# Fitting a minibinder to an XRE family regulator

A phenylalanine flanked by valine and leucine side chains marks the binding site on our target, an XRE family transcriptional regulator from a Poribacteria bacterium.

Target sequence: MEESKTKIEYEESSGNVFKDLGLPNPEERLAKAQLALMIYDIIDERGLTQVEAARILGISQPKVSALRNGRLASFSIERLFSFLF

Starting minibinder, 92 residues: SEPIRLHLTPERRERLKGEARGVIRRARRGEISPAEGADLINAAVARLVPNKGEQQEFFAALSMVMEEIEGRPPAEQVEYLHRFAAINIFSQ

Every structure and every change in binding described here comes from computation, and none has been measured.

That phenylalanine is the target's Phe18, and with Val17, Leu21 and Leu23 it forms a hydrophobic patch. The site also includes a helix bearing Arg29, Ala33 and Leu37, and a loop from Gly70 to Ala73. The binder faces them mainly with helices 3 and 4. We make each mutant from the best design so far, the baseline, and judge it against that design.

## 1. Tyr80Leu

Is Tyr80Leu harmful or helpful?

Prediction: Neither, apparently, so the baseline stays. On binder helix 4, Tyr80 rests against the target's Leu21 and Leu23, while leucine reaches only Leu21. Elsewhere, a hydrogen bond to the target backbone is lost at Leu21 and gained at Arg68, and binder Phe84 picks up Leu21. A smaller hydrophobic side chain seems adequate here.

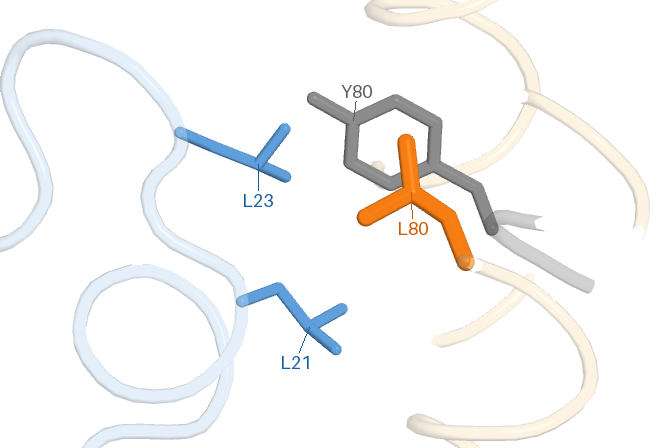
Tyr80Leu beside target Leu21 and Leu23, with the old side chain gray, the new one orange and the target residues blue. These views use one predicted model apiece and draw its polar contacts as dashes; a bond that most other predictions lack is treated as absent in the text.

## 2. Pro3Val + Glu68Gln

Would you say Pro3Val + Glu68Gln makes a better or a worse binder?

Prediction: A worse binder. In the baseline, Pro3 in a binder loop touches target Ser13, while Glu68 on helix 3 lies against target Leu23 and Pro24 and forms a salt bridge with Arg29. The mutant cannot be placed reliably. Losing the charge is a plausible cause, but we cannot separate the two substitutions.

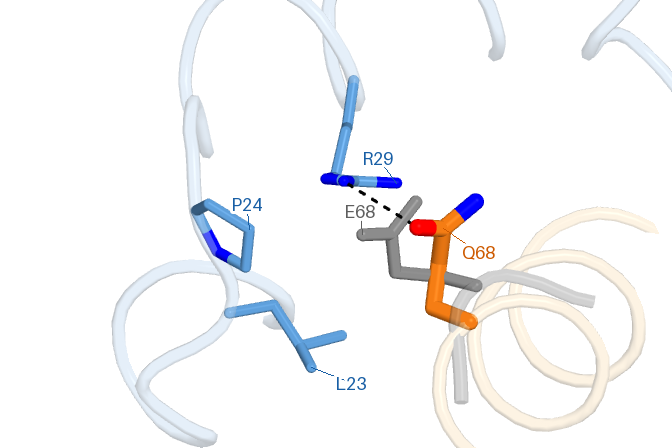
Glu68Gln with target Leu23, Pro24 and Arg29.

## 3. Met64Leu

Is Met64Leu an upgrade?

Prediction: No, a downgrade. Met64 reaches from binder helix 3 in among the target's Phe18, Arg29, Ala33 and Leu72. With no trustworthy structure for the mutant, we can only infer that slender, flexible methionine fits this space better than branched leucine.

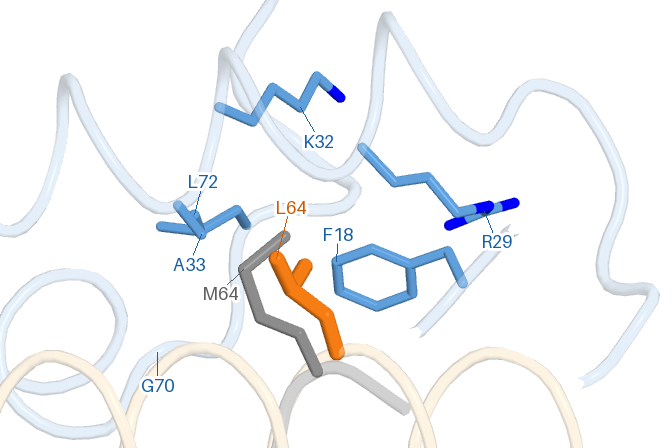
Met64Leu among target Phe18, Arg29, Ala33 and Leu72.

## 4. Val65Ile + Asn88Phe

Is Val65Ile + Asn88Phe harmful or helpful?

Prediction: Helpful, apparently, and both substitutions enter the baseline. On helix 3, Ile65 keeps valine's contacts with target Phe18, Leu21 and Leu23 and adds Val17. On helix 4, Phe88 settles against that same Val17, which asparagine only grazes. Binder Ala60 also gains target Leu37, and binder Arg83 and Ile87 engage target Glu11, the arginine through a salt bridge. Fuller cover of the hydrophobic patch probably helps, though neither substitution can take the credit alone.

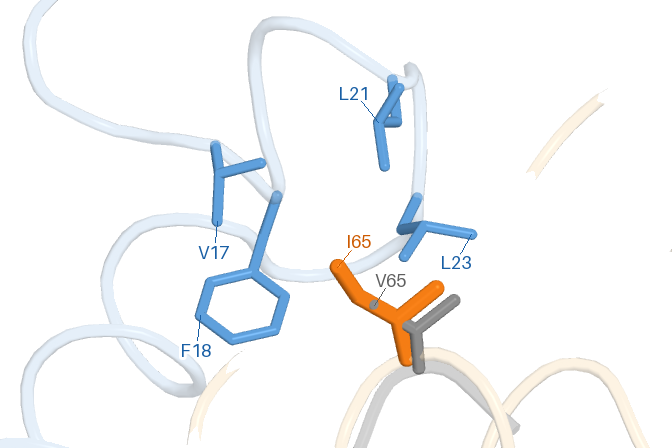
Val65Ile with target Val17, Phe18, Leu21 and Leu23.

## 5. Ala86Ile + Ile87Pro

Does Ala86Ile + Ile87Pro give us a better or a worse binder?

Prediction: A far worse binder. On helix 4 of the baseline, Ala86 skims target Ile8, Glu9 and Glu11, and Ile87 leans on Glu11 and Asp20. How the mutant sits is uncertain. Proline lacks the backbone amide hydrogen that a helix needs, making it the likelier culprit, although added bulk at position 86 may contribute.

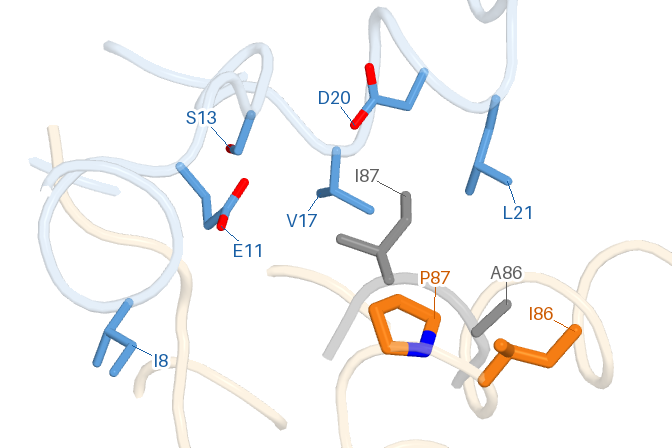
Ala86Ile + Ile87Pro near target Ile8, Glu11 and Asp20.

## 6. Ile65Leu

Is Ile65Leu an upgrade?

Prediction: No, a large downgrade. Binder Ile65 touches target Val17, Phe18, Leu21 and Leu23, whereas the leucine mutant yields no dependable arrangement. These side chains are isomers, so the position of the branch appears to matter even when size is unchanged.

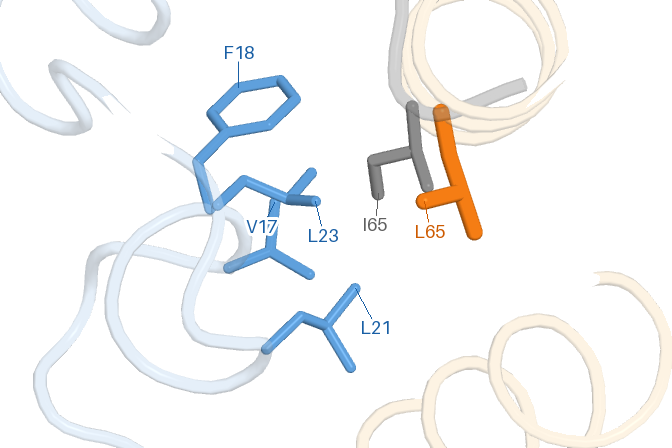
Ile65Leu with target Val17, Phe18, Leu21 and Leu23.

## 7. Glu68Ser

Is Glu68Ser harmful or helpful?

Prediction: Harmful, apparently. Serine can hydrogen-bond to target Arg29, but it gives up glutamate's salt bridge and its packing against Leu23, Pro24 and Arg29. A new contact between binder Phe90 and target Glu9 does not make up the difference. Both charge and reach probably count here.

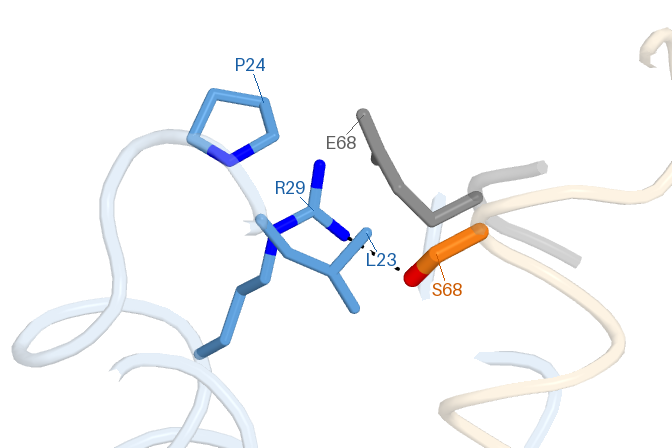
Glu68Ser beside target Leu23, Pro24 and Arg29.

## 8. Glu68Pro + Arg83Gln

Can you judge whether Glu68Pro + Arg83Gln makes a better or a worse binder?

Prediction: A much worse binder. In the baseline, Glu68 pairs with target Arg29. Arg83, on helix 4, pairs with target Glu11 and hydrogen-bonds to the backbone of Asp20 and Leu21. The mutant's placement is unreliable, but neither new residue can form a salt bridge, and proline may also distort helix 3. We cannot apportion the loss.

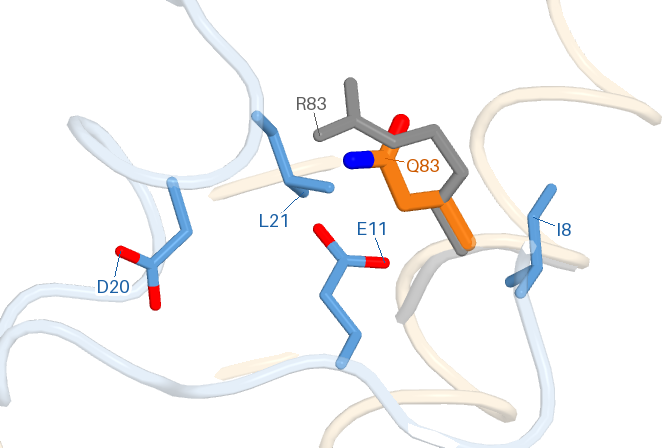
Arg83Gln, with the mutant laid onto the baseline's pose, near target Ile8, Glu11, Asp20 and Leu21.

## 9. Ile4Phe + Ser63Asn

Is Ile4Phe + Ser63Asn an upgrade?

Prediction: Yes, an upgrade, and we carry both forward. On helix 3, Asn63 keeps serine's hydrogen bond to the backbone of target Asn69 and its contact with Gly70, and now also rests against Asn69. Binder position 4, in a loop, has no lasting contact before or after. The larger polar side chain at 63 offers an explanation, but an indirect effect of Phe4 remains possible.

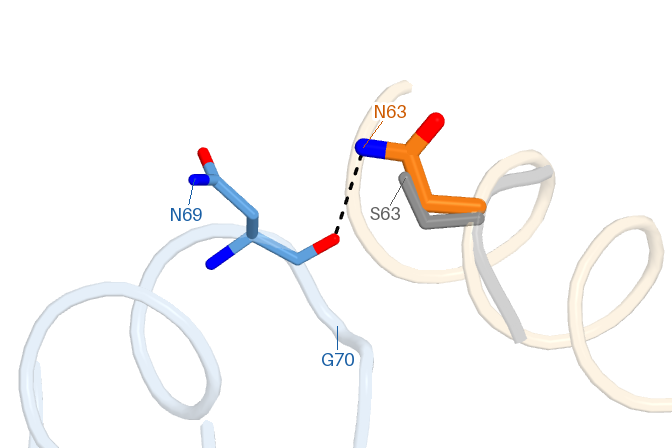
Ser63Asn with target Asn69 and Gly70.

## 10. Arg28Lys + Tyr80Pro

Is Arg28Lys + Tyr80Pro harmful or helpful?

Prediction: Harmful, apparently. Neither residue at position 28, on helix 1, steadily engages the target. Pro80 loses tyrosine's contact with target Leu23 and scarcely reaches Leu21. Since leucine at 80 gives up Leu23 without penalty, the likelier problems are weaker packing on Leu21 and a disturbed helix 4.

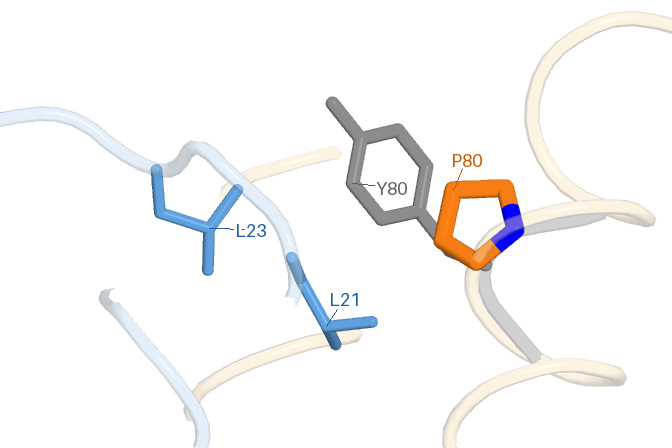
Tyr80Pro beside target Leu21 and Leu23.

## 11. Glu67Arg

Does Glu67Arg turn this into a better or a worse binder?

Prediction: A far worse binder. Glu67, on helix 3, lies along target Arg71 and Ala73 and hydrogen-bonds to the backbone of Leu72 and Ala73. No convincing complex emerges with arginine. It cannot replace glutamate as a hydrogen-bond acceptor, and it would bring a bulky positive group close to Arg71, so repulsion or crowding is a reasonable guess.

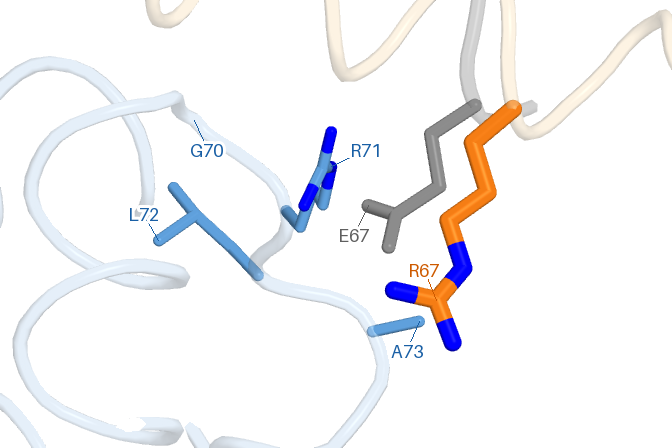
Glu67Arg with target Gly70, Arg71, Leu72 and Ala73.

## 12. His82Pro

Is His82Pro an upgrade?

Prediction: No, a downgrade. In this baseline, His82 on helix 4 touches target Ile8 and hydrogen-bonds to its backbone. Proline keeps no stable contact. The cost could come from that loss, from strain in the helix, or from both.

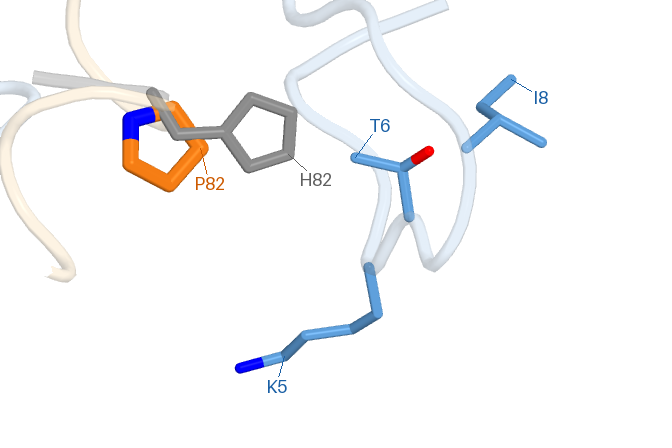
His82Pro near target Lys5, Thr6 and Ile8.

## 13. Ile65Leu + Phe84Met

Is Ile65Leu + Phe84Met harmful or helpful?

Prediction: Very harmful, apparently. Binder Leu65 holds target Leu21 and Leu23 but lets go of Val17 and Phe18. On helix 4, Met84 loses phenylalanine's contact with Val17 and merely brushes Leu21. New contacts from binder Phe4 to target Leu30 and binder Ile87 to target Leu21 bring no rescue. Ile65Leu is very costly alone, so we learn little about Phe84Met.

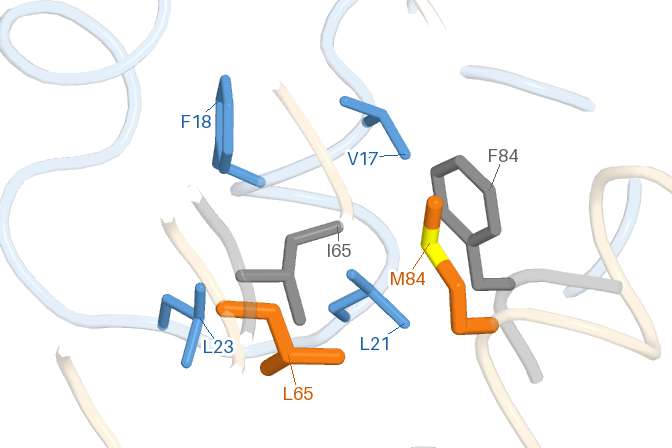
Ile65Leu + Phe84Met with target Val17, Phe18, Leu21 and Leu23.

## 14. His82Tyr

Would you expect a better or a worse binder from His82Tyr?

Prediction: A worse binder. Tyrosine preserves the hydrogen bond to the backbone of target Ile8, but its packing shifts from Ile8 to Lys7. Both replacements for histidine lose the packing on Ile8, which hints that this contact matters.

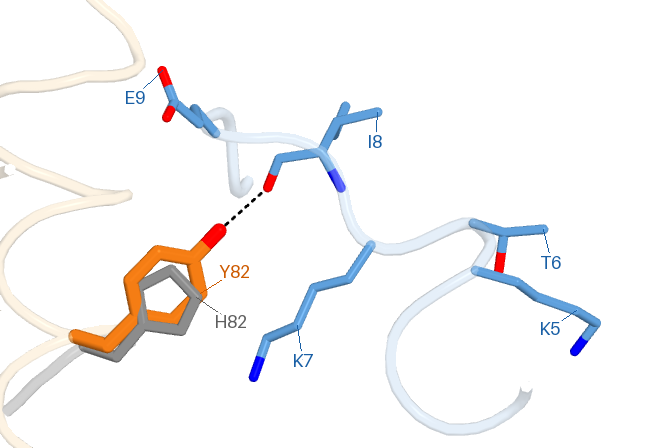
His82Tyr beside the target stretch from Lys5 to Glu9.

## 15. Ala61Leu

Is Ala61Leu an upgrade?

Prediction: Yes, an upgrade, and it becomes the baseline. From helix 3, alanine hardly reaches target Phe18, while leucine meets both Phe18 and Val17. This substitution comes alone, so it earns the credit, probably by filling spare room beside the hydrophobic patch.

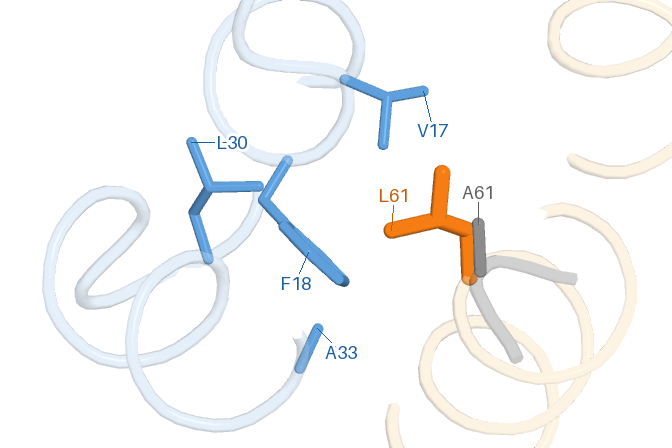
Ala61Leu with target Val17, Phe18, Leu30 and Ala33.

## 16. Ala60Leu

Is Ala60Leu harmful or helpful?

Prediction: Helpful, apparently, and we keep it. Ala60 on helix 3 touches only target Leu37, while leucine spans Ala33, Ala36, Leu37 and Gly70. Small target residues seem to leave a hollow for it.

The surroundings adjust too. Binder Gln56 hydrogen-bonds to the backbone of target Arg68, binder Phe59 meets target Asn69, and binder Glu70 forms a salt bridge with target Arg71. In exchange, binder Leu61 loses target Val17, and binder Asn63 loses target Gly70.

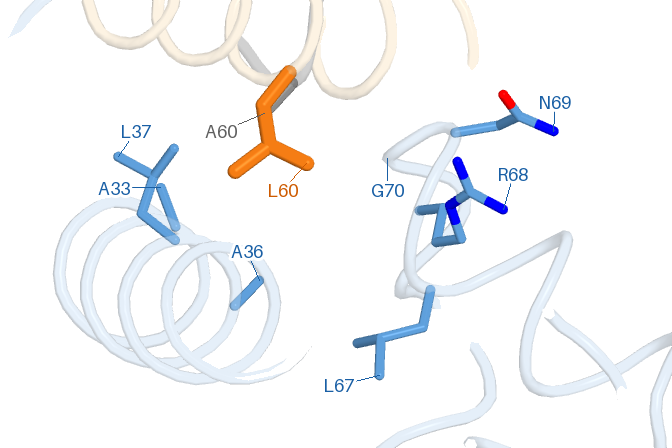
Ala60Leu among target Ala33, Ala36, Leu37 and Gly70.

## 17. Arg25Met

Does Arg25Met make a better or a worse binder?

Prediction: Neither; it stays comparable, and the baseline is unchanged. At this position on helix 1, neither arginine nor methionine makes persistent contact with the target, which fits the lack of effect.

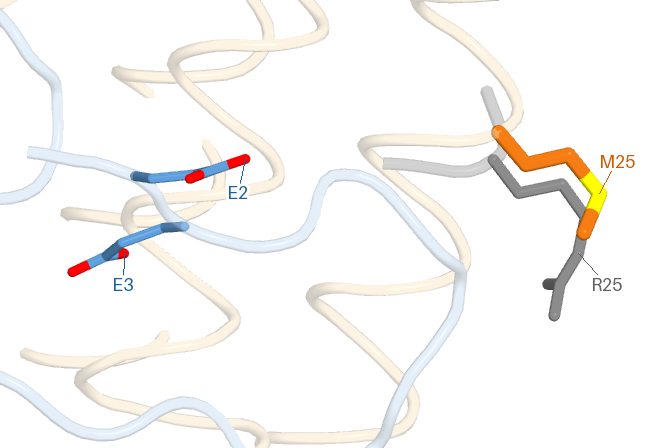
Arg25Met with target Glu2 and Glu3.

## 18. Glu67Leu

Is Glu67Leu an upgrade?

Prediction: No, more of a sidegrade, so glutamate stays. Leucine still rests on target Arg71, but loses the packing on Ala73 and the backbone hydrogen bonds. Binder Leu60 also loses target Ala36, and binder Glu70 its salt bridge. The contacts do not explain why this costs so little. The result does suggest that arginine's trouble at 67 lies in charge or size more than in missing hydrogen bonds.

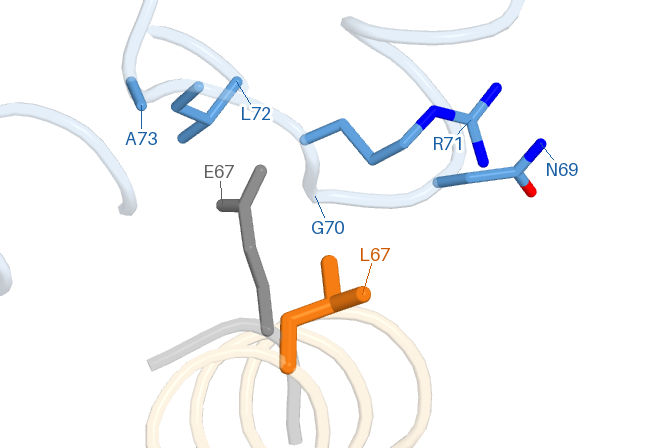
Glu67Leu beside the target stretch from Asn69 to Ala73.

## What this target wants

The best design is mutant 16, which carries Ile4Phe + Ala60Leu + Ala61Leu + Ser63Asn + Val65Ile + Asn88Phe. It is predicted to bind far better than the starting design, and its interface is modelled with confidence.

Final sequence: SEPFRLHLTPERRERLKGEARGVIRRARRGEISPAEGADLINAAVARLVPNKGEQQEFFLLLNMIMEEIEGRPPAEQVEYLHRFAAIFIFSQ

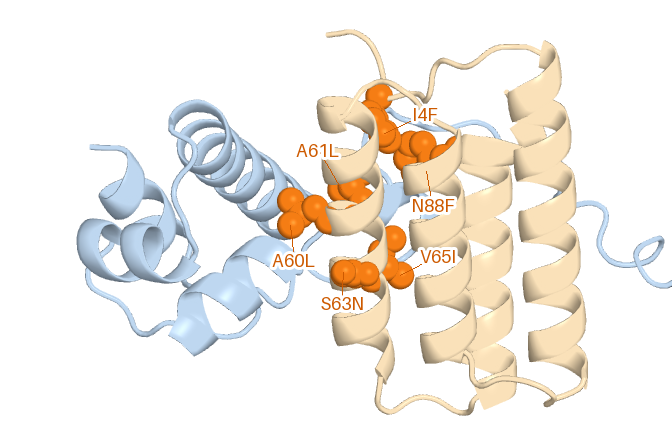
The final complex, with the target pale blue, the binder pale orange and the side chains that differ from the start as orange spheres.

The predictions favor a closely fitted hydrophobic face on binder helix 3. Leucine at 60 covers the target's Ala33, Ala36 and Leu37, and leucine at 61 meets its Phe18. Yet leucine fares worse than methionine at 64 and far worse than isoleucine at 65, so each position needs its own shape. On helix 4, Phe84 and Phe88 cover target Val17, though neither is tested alone, and either tyrosine or leucine serves at 80.

Around that core, the predictions favor glutamate at binder position 68, facing target Arg29. They also prefer histidine to proline or tyrosine at 82, although it is not among the final design's contacts. Binder Asn63 and Arg83 hydrogen-bond to the target backbone, with Arg83 also pairing with target Glu11, but support for both comes from paired substitutions. Binder position 67 accepts glutamate or leucine.

The computed results warn against arginine at 67, beside target Arg71, and against shortening or neutralizing binder Glu68. They also warn against proline in helices 3 and 4, since every mutant that puts one there is predicted to bind worse.